# Fitting a minibinder to N-alpha-acetyltransferase 50

How can a small protein grip a surface that mixes greasy side chains with positive charges? This site on N-alpha-acetyltransferase 50 sets leucines, a proline and a tyrosine among arginines and a lysine, so a binder must cover nonpolar surface while accommodating polar groups. Every structure and outcome here is computed, and none is measured.

Target sequence: MKGSRIELGDVTPHNIKQLKRLNQVIFPVSYNDKFYKDVLEVGELAKLAYFNDIAVGAVCCRVDHSQNQKRLYIMTLGCLAPYRRLGIGTKMLNHVLNICEKDGTFDNIYLHVQISNESAIDFYRKFGFEIIETKKNYYKRIEPADAHVLQKNLKVPSGQNADVQKTDN

Starting binder, 76 residues: QDYDDDDDDYIQVLEFTVKRLSPNLYRFTLNFIIRKGGKSTRRVISKNVKIKGRLDPDARLEYHIELYEEAERYLQ

The predicted pose of the binder on its target:
């Protein structure tokens, strides 16, 4: 049955160990205990992804107030390699984008990707992310150490009533 | 990283199931496609595991990871 194979679920103290294990397998960097403690506090910005009720991926985000902007930072987003090409990454990214759309106050959403990670760069570009910066020596323990910053500007309809303020037409 | 390269060899899972055969015995089954050299082949592999009591979700994940790592050896 199409469309019911992929579900997102809450991250809880009961399943955080599964999230940690998935992240350890999926990503080349390790995340400390504070990362997982913080993940339990971000509500809908962290999700486990299930394929036929099996946890196979996860997304973890946080709100960032930098560059005089409100931004959503994707800390991790991925799934186990054999579950790629099934739309799981797309479902996780769409979940995060939908949160930003309903909120309406985010200026952009962004993340870091190793410069060699062509597949991730291609994935995010399909969703309107662009490379806005390349940071040298961003990663401390992996090669290549350089990272691209990928960013999608979030367009919020604003000032429409102000724009149609009774003037003339 | 969720993006993959369509030109590469890969494994794609079709189904993963867990069946309790008896109170302390579980069968983990992975049904998957092997893409190698531009050709696709279906495979099914299984593993029977003795587990005291109920299978908890953390152990289920570990056996799942173990099983798909076995499946990836078909690409070598």
């Amino acid at each position: 049955m199409k469309g019911s194979r992929i579900e997102l679920g809450d991250v809880t103290p009961h399943n955080i160990k599964q999230l940690k294990r998935l992240n350890q397998v999926i990503f080349p960097v390790s995340y400390n205990d504070k990362f997982y403690k913080d993940v339990l506090e971000v509500g809908e910005l962290a999700k486990l992804a299930y394929f036929n009720d099996i946890a196979v991926g996860a997304v973890c985000c946080r709100v960032d107030h930098s560059q005089n902007q409100k931004r959503l930072y994707i800390m991790t987003l991925g799934c186990l390699a054999p579950y790629r090409r099934l739309g799981i990454g797309t479902k996780m990214l769409n979940h995060v984008l939908n949160i930003c759309e309903k909120d309406g106050t985010f200026d952009n959403i962004y993340l870091h990707v190793q410069i060699s990670n062509e597949s991730a760069i291609d994935f995010y570009r399909k969703f309107g992310f662009e490379i806005i910066e390349t940071k040298k020596n961003y990663y401390k323990r992996i090669e290549p150490a350089d990272a691209h910053v990928l960013q999608k500007n979030l367009k919020v309809p604003s000032g429409q009533n102000a724009d149609v303020q009774k003037t003339d037409n | 990283q969720d993006y993959d390269d369509d030109d590469d060899d890969y494994i794609q899972v079709l189904e993963f199931t867990v069946k309790r055969l008896s109170p302390n015995l579980y069968r983990f089954t992975l049904n998957f496609i092997i893409r190698k050299g531009g050709k696709s082949t279906r495979r099914v592999i299984s593993k029977n595991v003795k587990i005291k009591g109920r299978l908890d979700p953390d152990a289920r994940l570990e056996y799942h990871i173990e099983l798909y790592e076995e499946a990836e050896r078909y690409l070598q």

The starting design is the first running best, and each variant is made from the running best and compared with it.

## The acidic loop and the first strand

Binder D5, in the N-terminal loop, only grazes target R85. What does D5I do?

Prediction: The edit is computed to be unfavorable and is dropped. The model cannot place the variant reliably. Trading a carboxylate for a greasy group may cost attraction to the basic site, or disturb the loop.

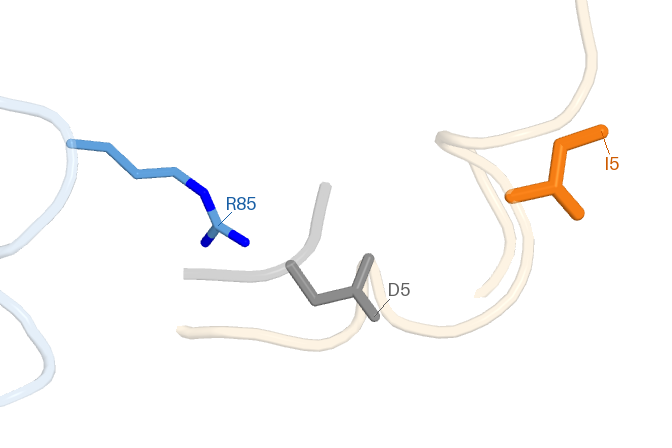
D5I near target R85, with the variant laid onto the earlier pose; in close-ups the old side chain is gray, the new one orange and target residues blue. In every panel, a dashed line is a polar contact in that particular model; some don't hold up in repeat predictions, and the text doesn't count them.

The neighboring binder residue, D6, has no lasting contact with the target. How does D6S fare?

Prediction: The calculation sees little difference, and the running best stands. Serine also stays clear of the target, while binder H64 loses its packing against target I54. A small polar residue seems able to replace this charge.

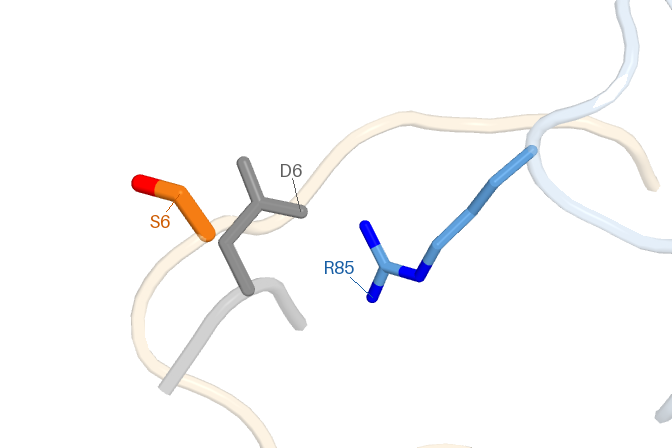
D6S, shown with target R85.

Binder V13, in the first strand, makes a backbone-to-backbone hydrogen bond with target P82 and rests against P82 and Y83. What follows from V13A?

Prediction: The predicted effect is positive, and this variant becomes the running best. Alanine keeps the hydrogen bond and the packing, and binder I65 now reaches target R21. A methyl group may let the strand settle more comfortably than branched valine does.

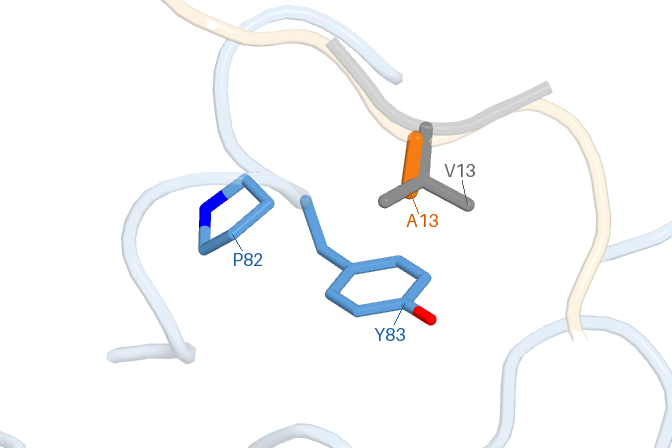
V13A beside target P82 and Y83.

Binder Y3 lies against target S119 and D122 in the starting design, but has no consistent partner in the running best. What does Y3F change?

Prediction: The edit is computed to be about neutral and is not kept. Without the hydroxyl, the ring packs against target A120 and F123. Nonpolar contact from a probably mobile tail seems to be worth little.

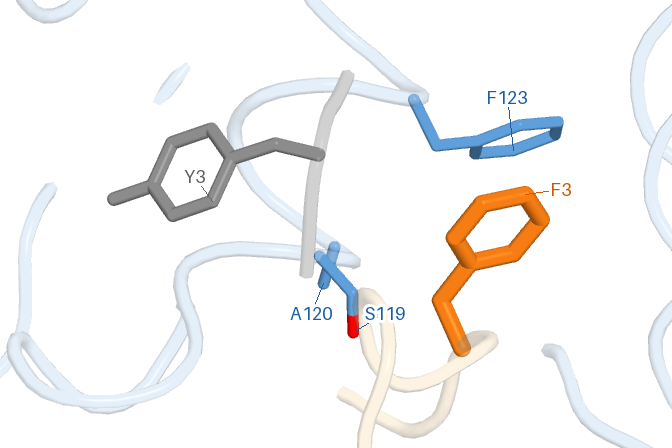
Y3F with target S119, A120 and F123, the old binder laid onto the new pose.

## Around the target's arginines

Binder E62, on the helix, lies along target R21 and forms a salt bridge with it. What is the effect of E62W?

Prediction: The variant is less likely to bind, by the model, and is set aside. No dependable arrangement emerges. Tryptophan can stack on arginine, but that apparently does not make up for the lost charge pair.

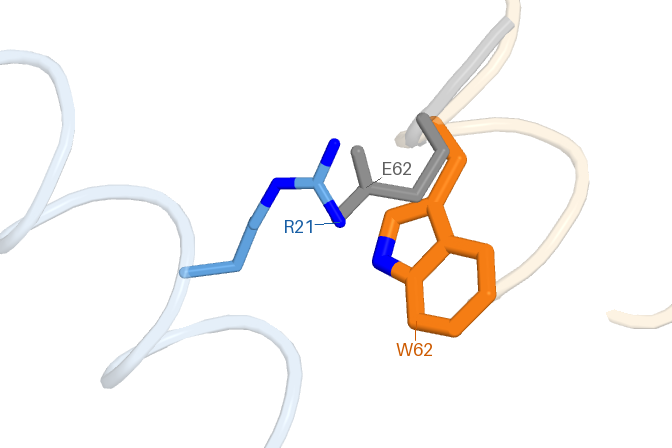
E62W next to target R21.

Binder Y10, in the first strand, packs against target R85. How does Y10W compare?

Prediction: This is a predicted loss, so tyrosine stays. The position of the binder becomes uncertain. Both side chains are aromatic, which suggests that the larger, fused rings of tryptophan fit poorly here.

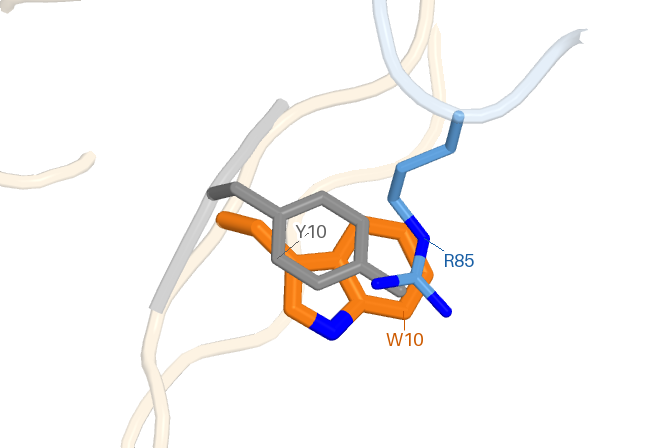
Y10W next to target R85.

In the running best, binder D5 has no regular contact with the target. What happens with D5Y?

Prediction: The calculation disfavors the edit, and it is discarded. Tyrosine finds no partner, and binder I65 loses touch with target R21. Direct contacts at position 5 do not explain this, but together with D5I it hints that aspartate helps through its charge or the loop's shape.

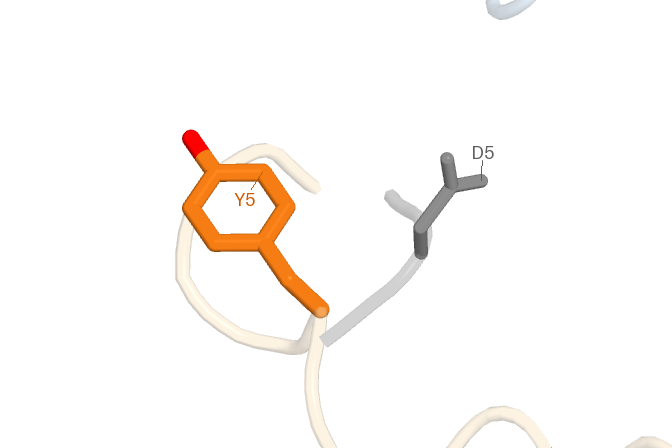
D5Y, with the old binder laid onto the new pose and no target residue near enough to draw.

Binder L14, in the first strand, has a backbone hydrogen bond to target R5, and binder E62 pairs with target R21. What do L14R and E62L do together?

Prediction: The predicted effect is strongly negative, and neither edit is kept. The model finds no convincing placement. L14R brings a positive charge near an arginine while E62L removes a salt bridge, so either or both could be responsible.

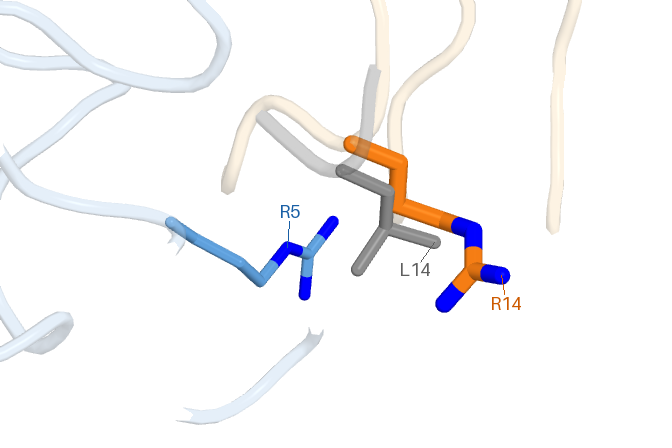
L14R with target R5.

## The helix face and its surroundings

Binder F16, in the first strand, touches target I54, while binder L61, on the helix, nestles against target Q18, R21 and L22. What comes of combining F16L and L61I?

Prediction: The pair is computed to be highly unfavorable, leaving the running best unchanged. The complex is no longer well defined. Isoleucine branches closer to the backbone than leucine and may fit this spot badly, though this variant alone cannot separate the edits.

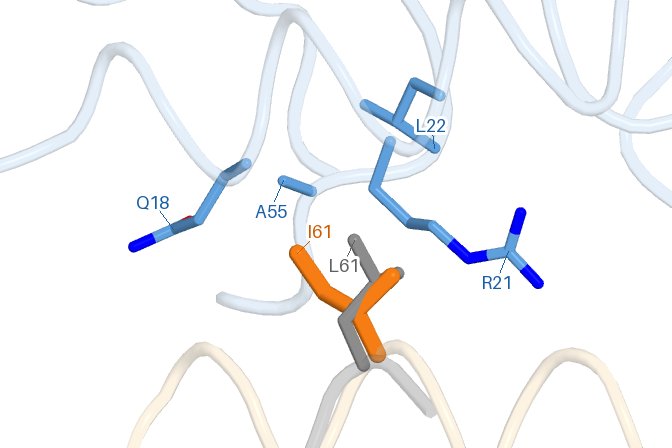
L61I among target Q18, R21, L22 and A55.

Binder L61 again starts out against target Q18, R21 and L22. How does the single edit L61E fare?

Prediction: The calculation shows a large loss, and leucine remains. No trustworthy pose results. Although target R21 offers a positive charge, leucine probably covers its aliphatic stem and target L22, where a carboxylate would be costly to bury.

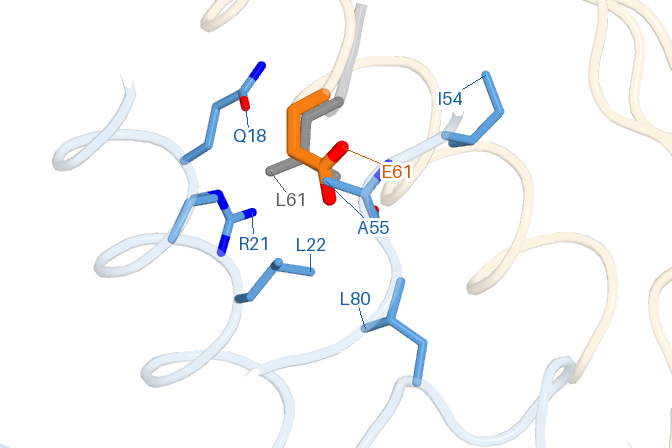
L61E surrounded by target Q18, R21, L22, I54, A55 and L80.

## The N-terminus and the first strand

Binder Q1, at the tip of the loop, makes no persistent contact. What does Q1F bring?

Prediction: The computed outcome is essentially unchanged, so the edit is not adopted. The pose shifts, F1 packs against target L77 and V113, and binder D2 gains a backbone hydrogen bond to target N117. The cost of pinning down a loose end may offset these contacts.

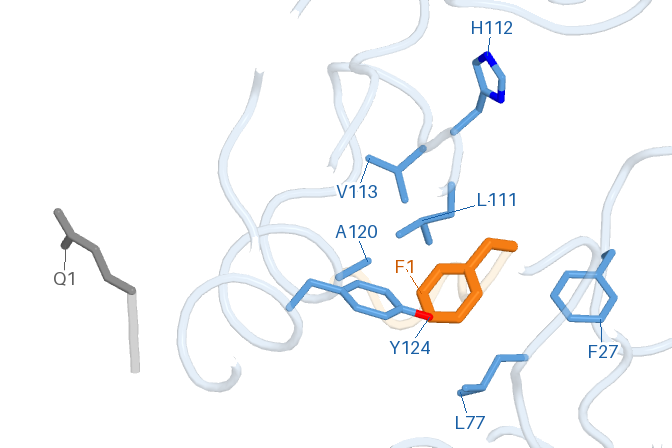
Q1F near target F27, L77, V113 and Y124, with the old binder laid onto the new pose.

Binder Y10 still rests on target R85. What is the effect of Y10H?

Prediction: The variant is about as likely to bind, by the model, and the running best holds. Histidine keeps the contact with R85, the pose moves, and binder Y3 meets target S119. Taken with Y10W, this suggests room for a single ring.

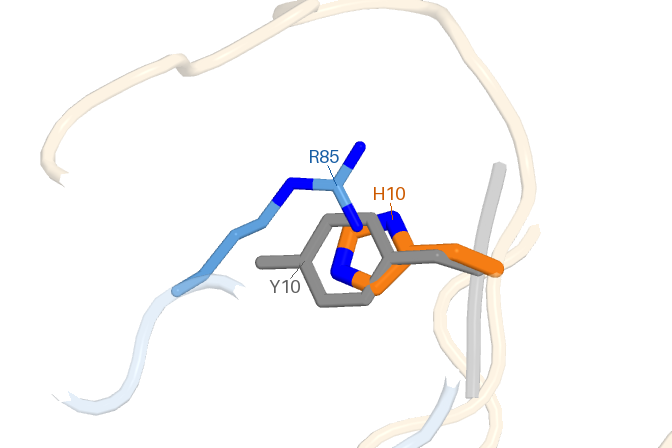
Y10H beside target R85.

## Around the target's proline and tyrosine

Binder A13 packs against target P82 and Y83, with its backbone hydrogen-bonded to P82. What does A13P do?

Prediction: The edit is heavily disfavored by the calculation and goes no further. The binder has no clear placement. Target P82 can offer only its carbonyl to a backbone hydrogen bond, and proline at binder position 13 has no amide hydrogen to give it. The ring may also distort the strand.

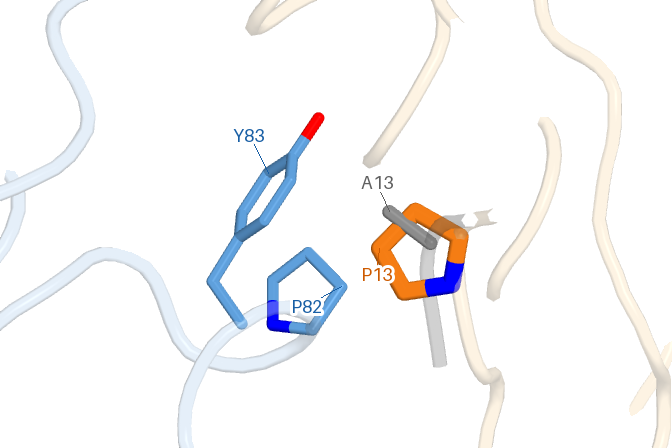
A13P with target P82 and Y83.

Binder H64, on the helix, contacts target I54 and Y83 and hydrogen-bonds to Y83. How does H64F compare?

Prediction: A large predicted loss leaves histidine in place. The model cannot settle on a complex. Phenylalanine is bulkier and lacks ring nitrogens, so it may crowd the site while depriving target Y83 of a polar partner.

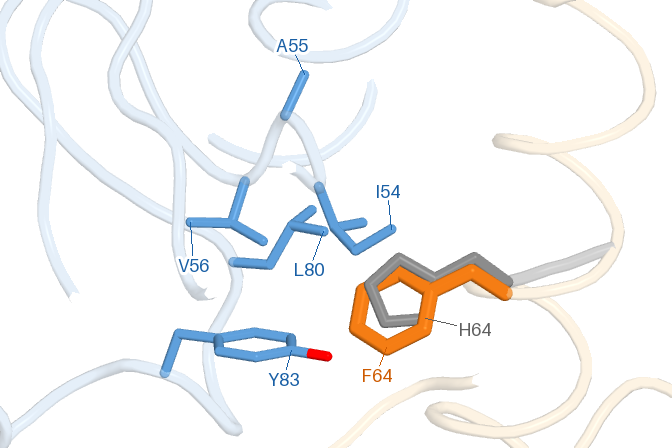
H64F among target I54, A55, V56, L80 and Y83, with the variant laid onto the earlier pose.

Binder Y3 has no stable partner, and binder L30, in the second strand, just brushes target Y83. What do Y3F and L30F do together?

Prediction: The predicted effect is strongly positive, and both edits enter the running best. F30 packs against target P82, while F3 makes no lasting contact. Since Y3F alone was neutral on the same design, L30F is the likely cause. An aromatic face is a good match for a proline ring.

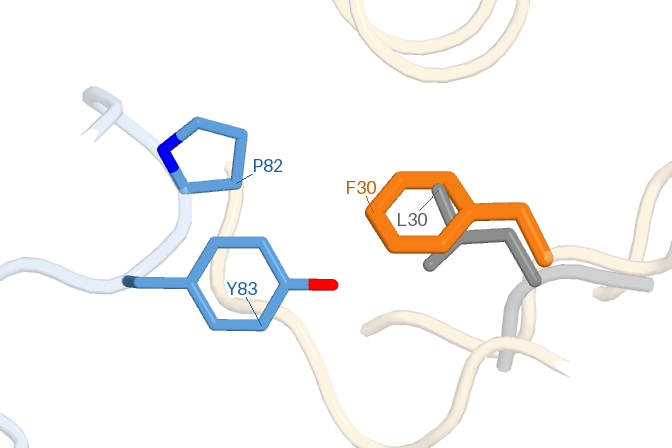
L30F with target P82 and Y83.

Binder Y68, on the helix, lies against target L80 and P82. What follows from Y68V?

Prediction: The edit is computed to be highly favorable and is carried forward. Valine keeps the P82 contact but gives up L80. Binder F30 now also reaches target Y83, and binder D8 forms a salt bridge with target R85. Removing the large ring may give F30 room to seat itself.

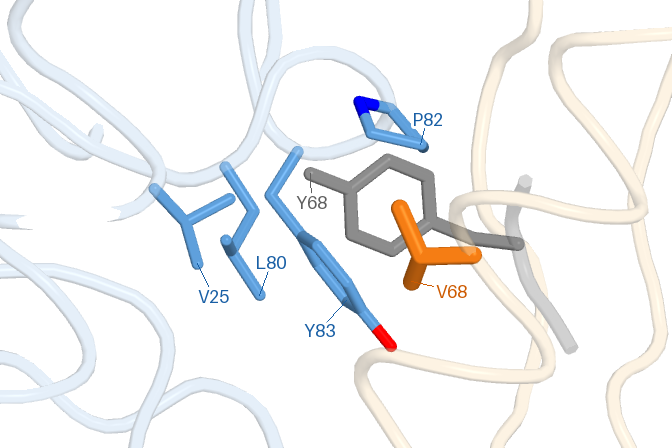
Y68V with target V25, L80, P82 and Y83.

## The rim of the interface

Binder F16 still packs against target I54. What does F16L do on its own?

Prediction: The calculation is indifferent, and phenylalanine is retained. Leucine makes the same contact, so either nonpolar group seems adequate. This points to L61I as the source of the earlier paired loss, although the running best has changed since then.

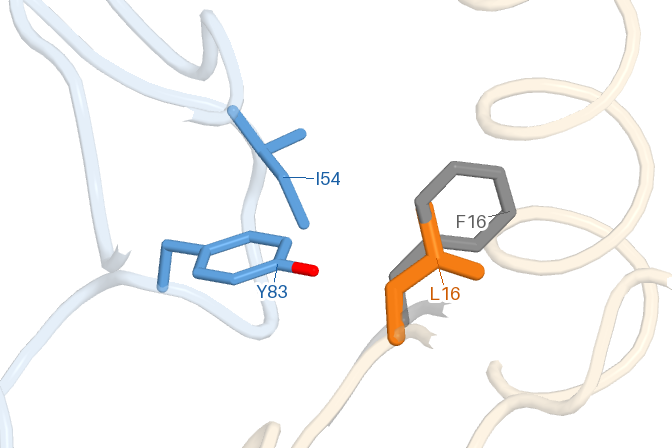
F16L near target I54 and Y83.

Binder Q1 has no consistent contact, and binder E72, on the helix, skims target A81 and P82. How do Q1S and E72S fare together?

Prediction: There is no appreciable predicted change, and the pair is not kept. Neither serine engages the target, which suggests that both positions are peripheral.

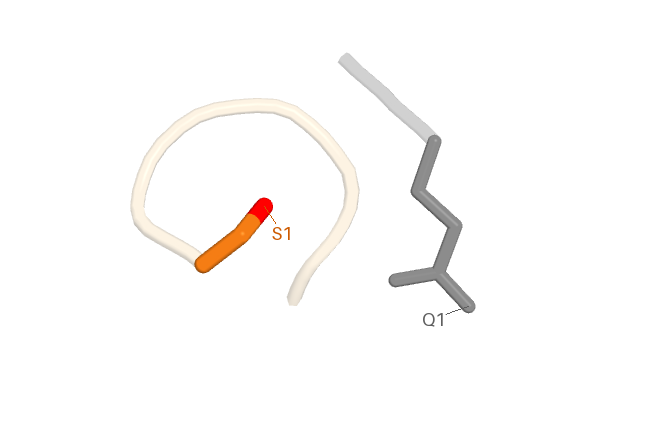
Q1S, with the old binder laid onto the new pose and no target residue close enough to show.

## What the target wants

The best design overall carries Y3F, V13A, L30F and Y68V. The calculation favors it by a wide margin over the start and models its interface with confidence.

Final binder: QDFDDDDDDYIQALEFTVKRLSPNLYRFTFNFIIRKGGKSTRRVISKNVKIKGRLDPDARLEYHIELVEEAERYLQ

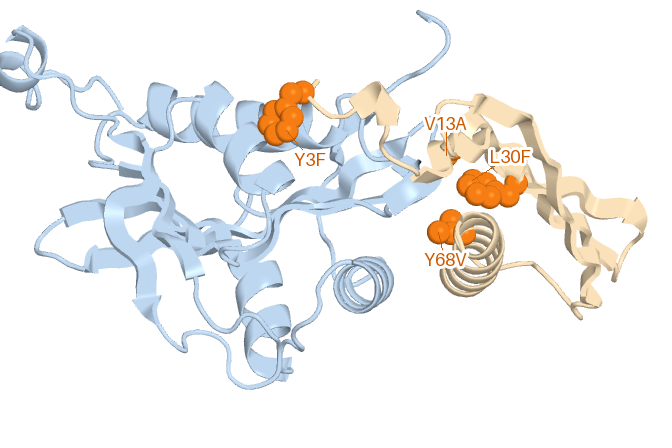
The whole final complex, with the target pale blue, the binder pale orange and side chains that differ from the start as orange spheres.

The predictions favor a close, uncrowded fit around target P82 and Y83. On the binder, that means a small residue with a free backbone amide at 13, an aromatic ring at 30, a compact nonpolar side chain at 68 and a hydrogen-bonding histidine at 64.

Nearby, they favor leucine at binder position 61 against target Q18, R21 and L22, and glutamate at 62 to pair with R21. In the final model, binder I65 covers target V25, and binder D8 and D58 pair with target R85 and K17. Binder position 10 accepts tyrosine or histidine, and 16 accepts phenylalanine or leucine.

The predictions argue against proline at binder position 13, phenylalanine at 64, tryptophan at 10 or 62, glutamate and probably isoleucine at 61, and bulky uncharged replacements for D5. Extra contacts from the binder's N-terminal tip bring no predicted gain on their own.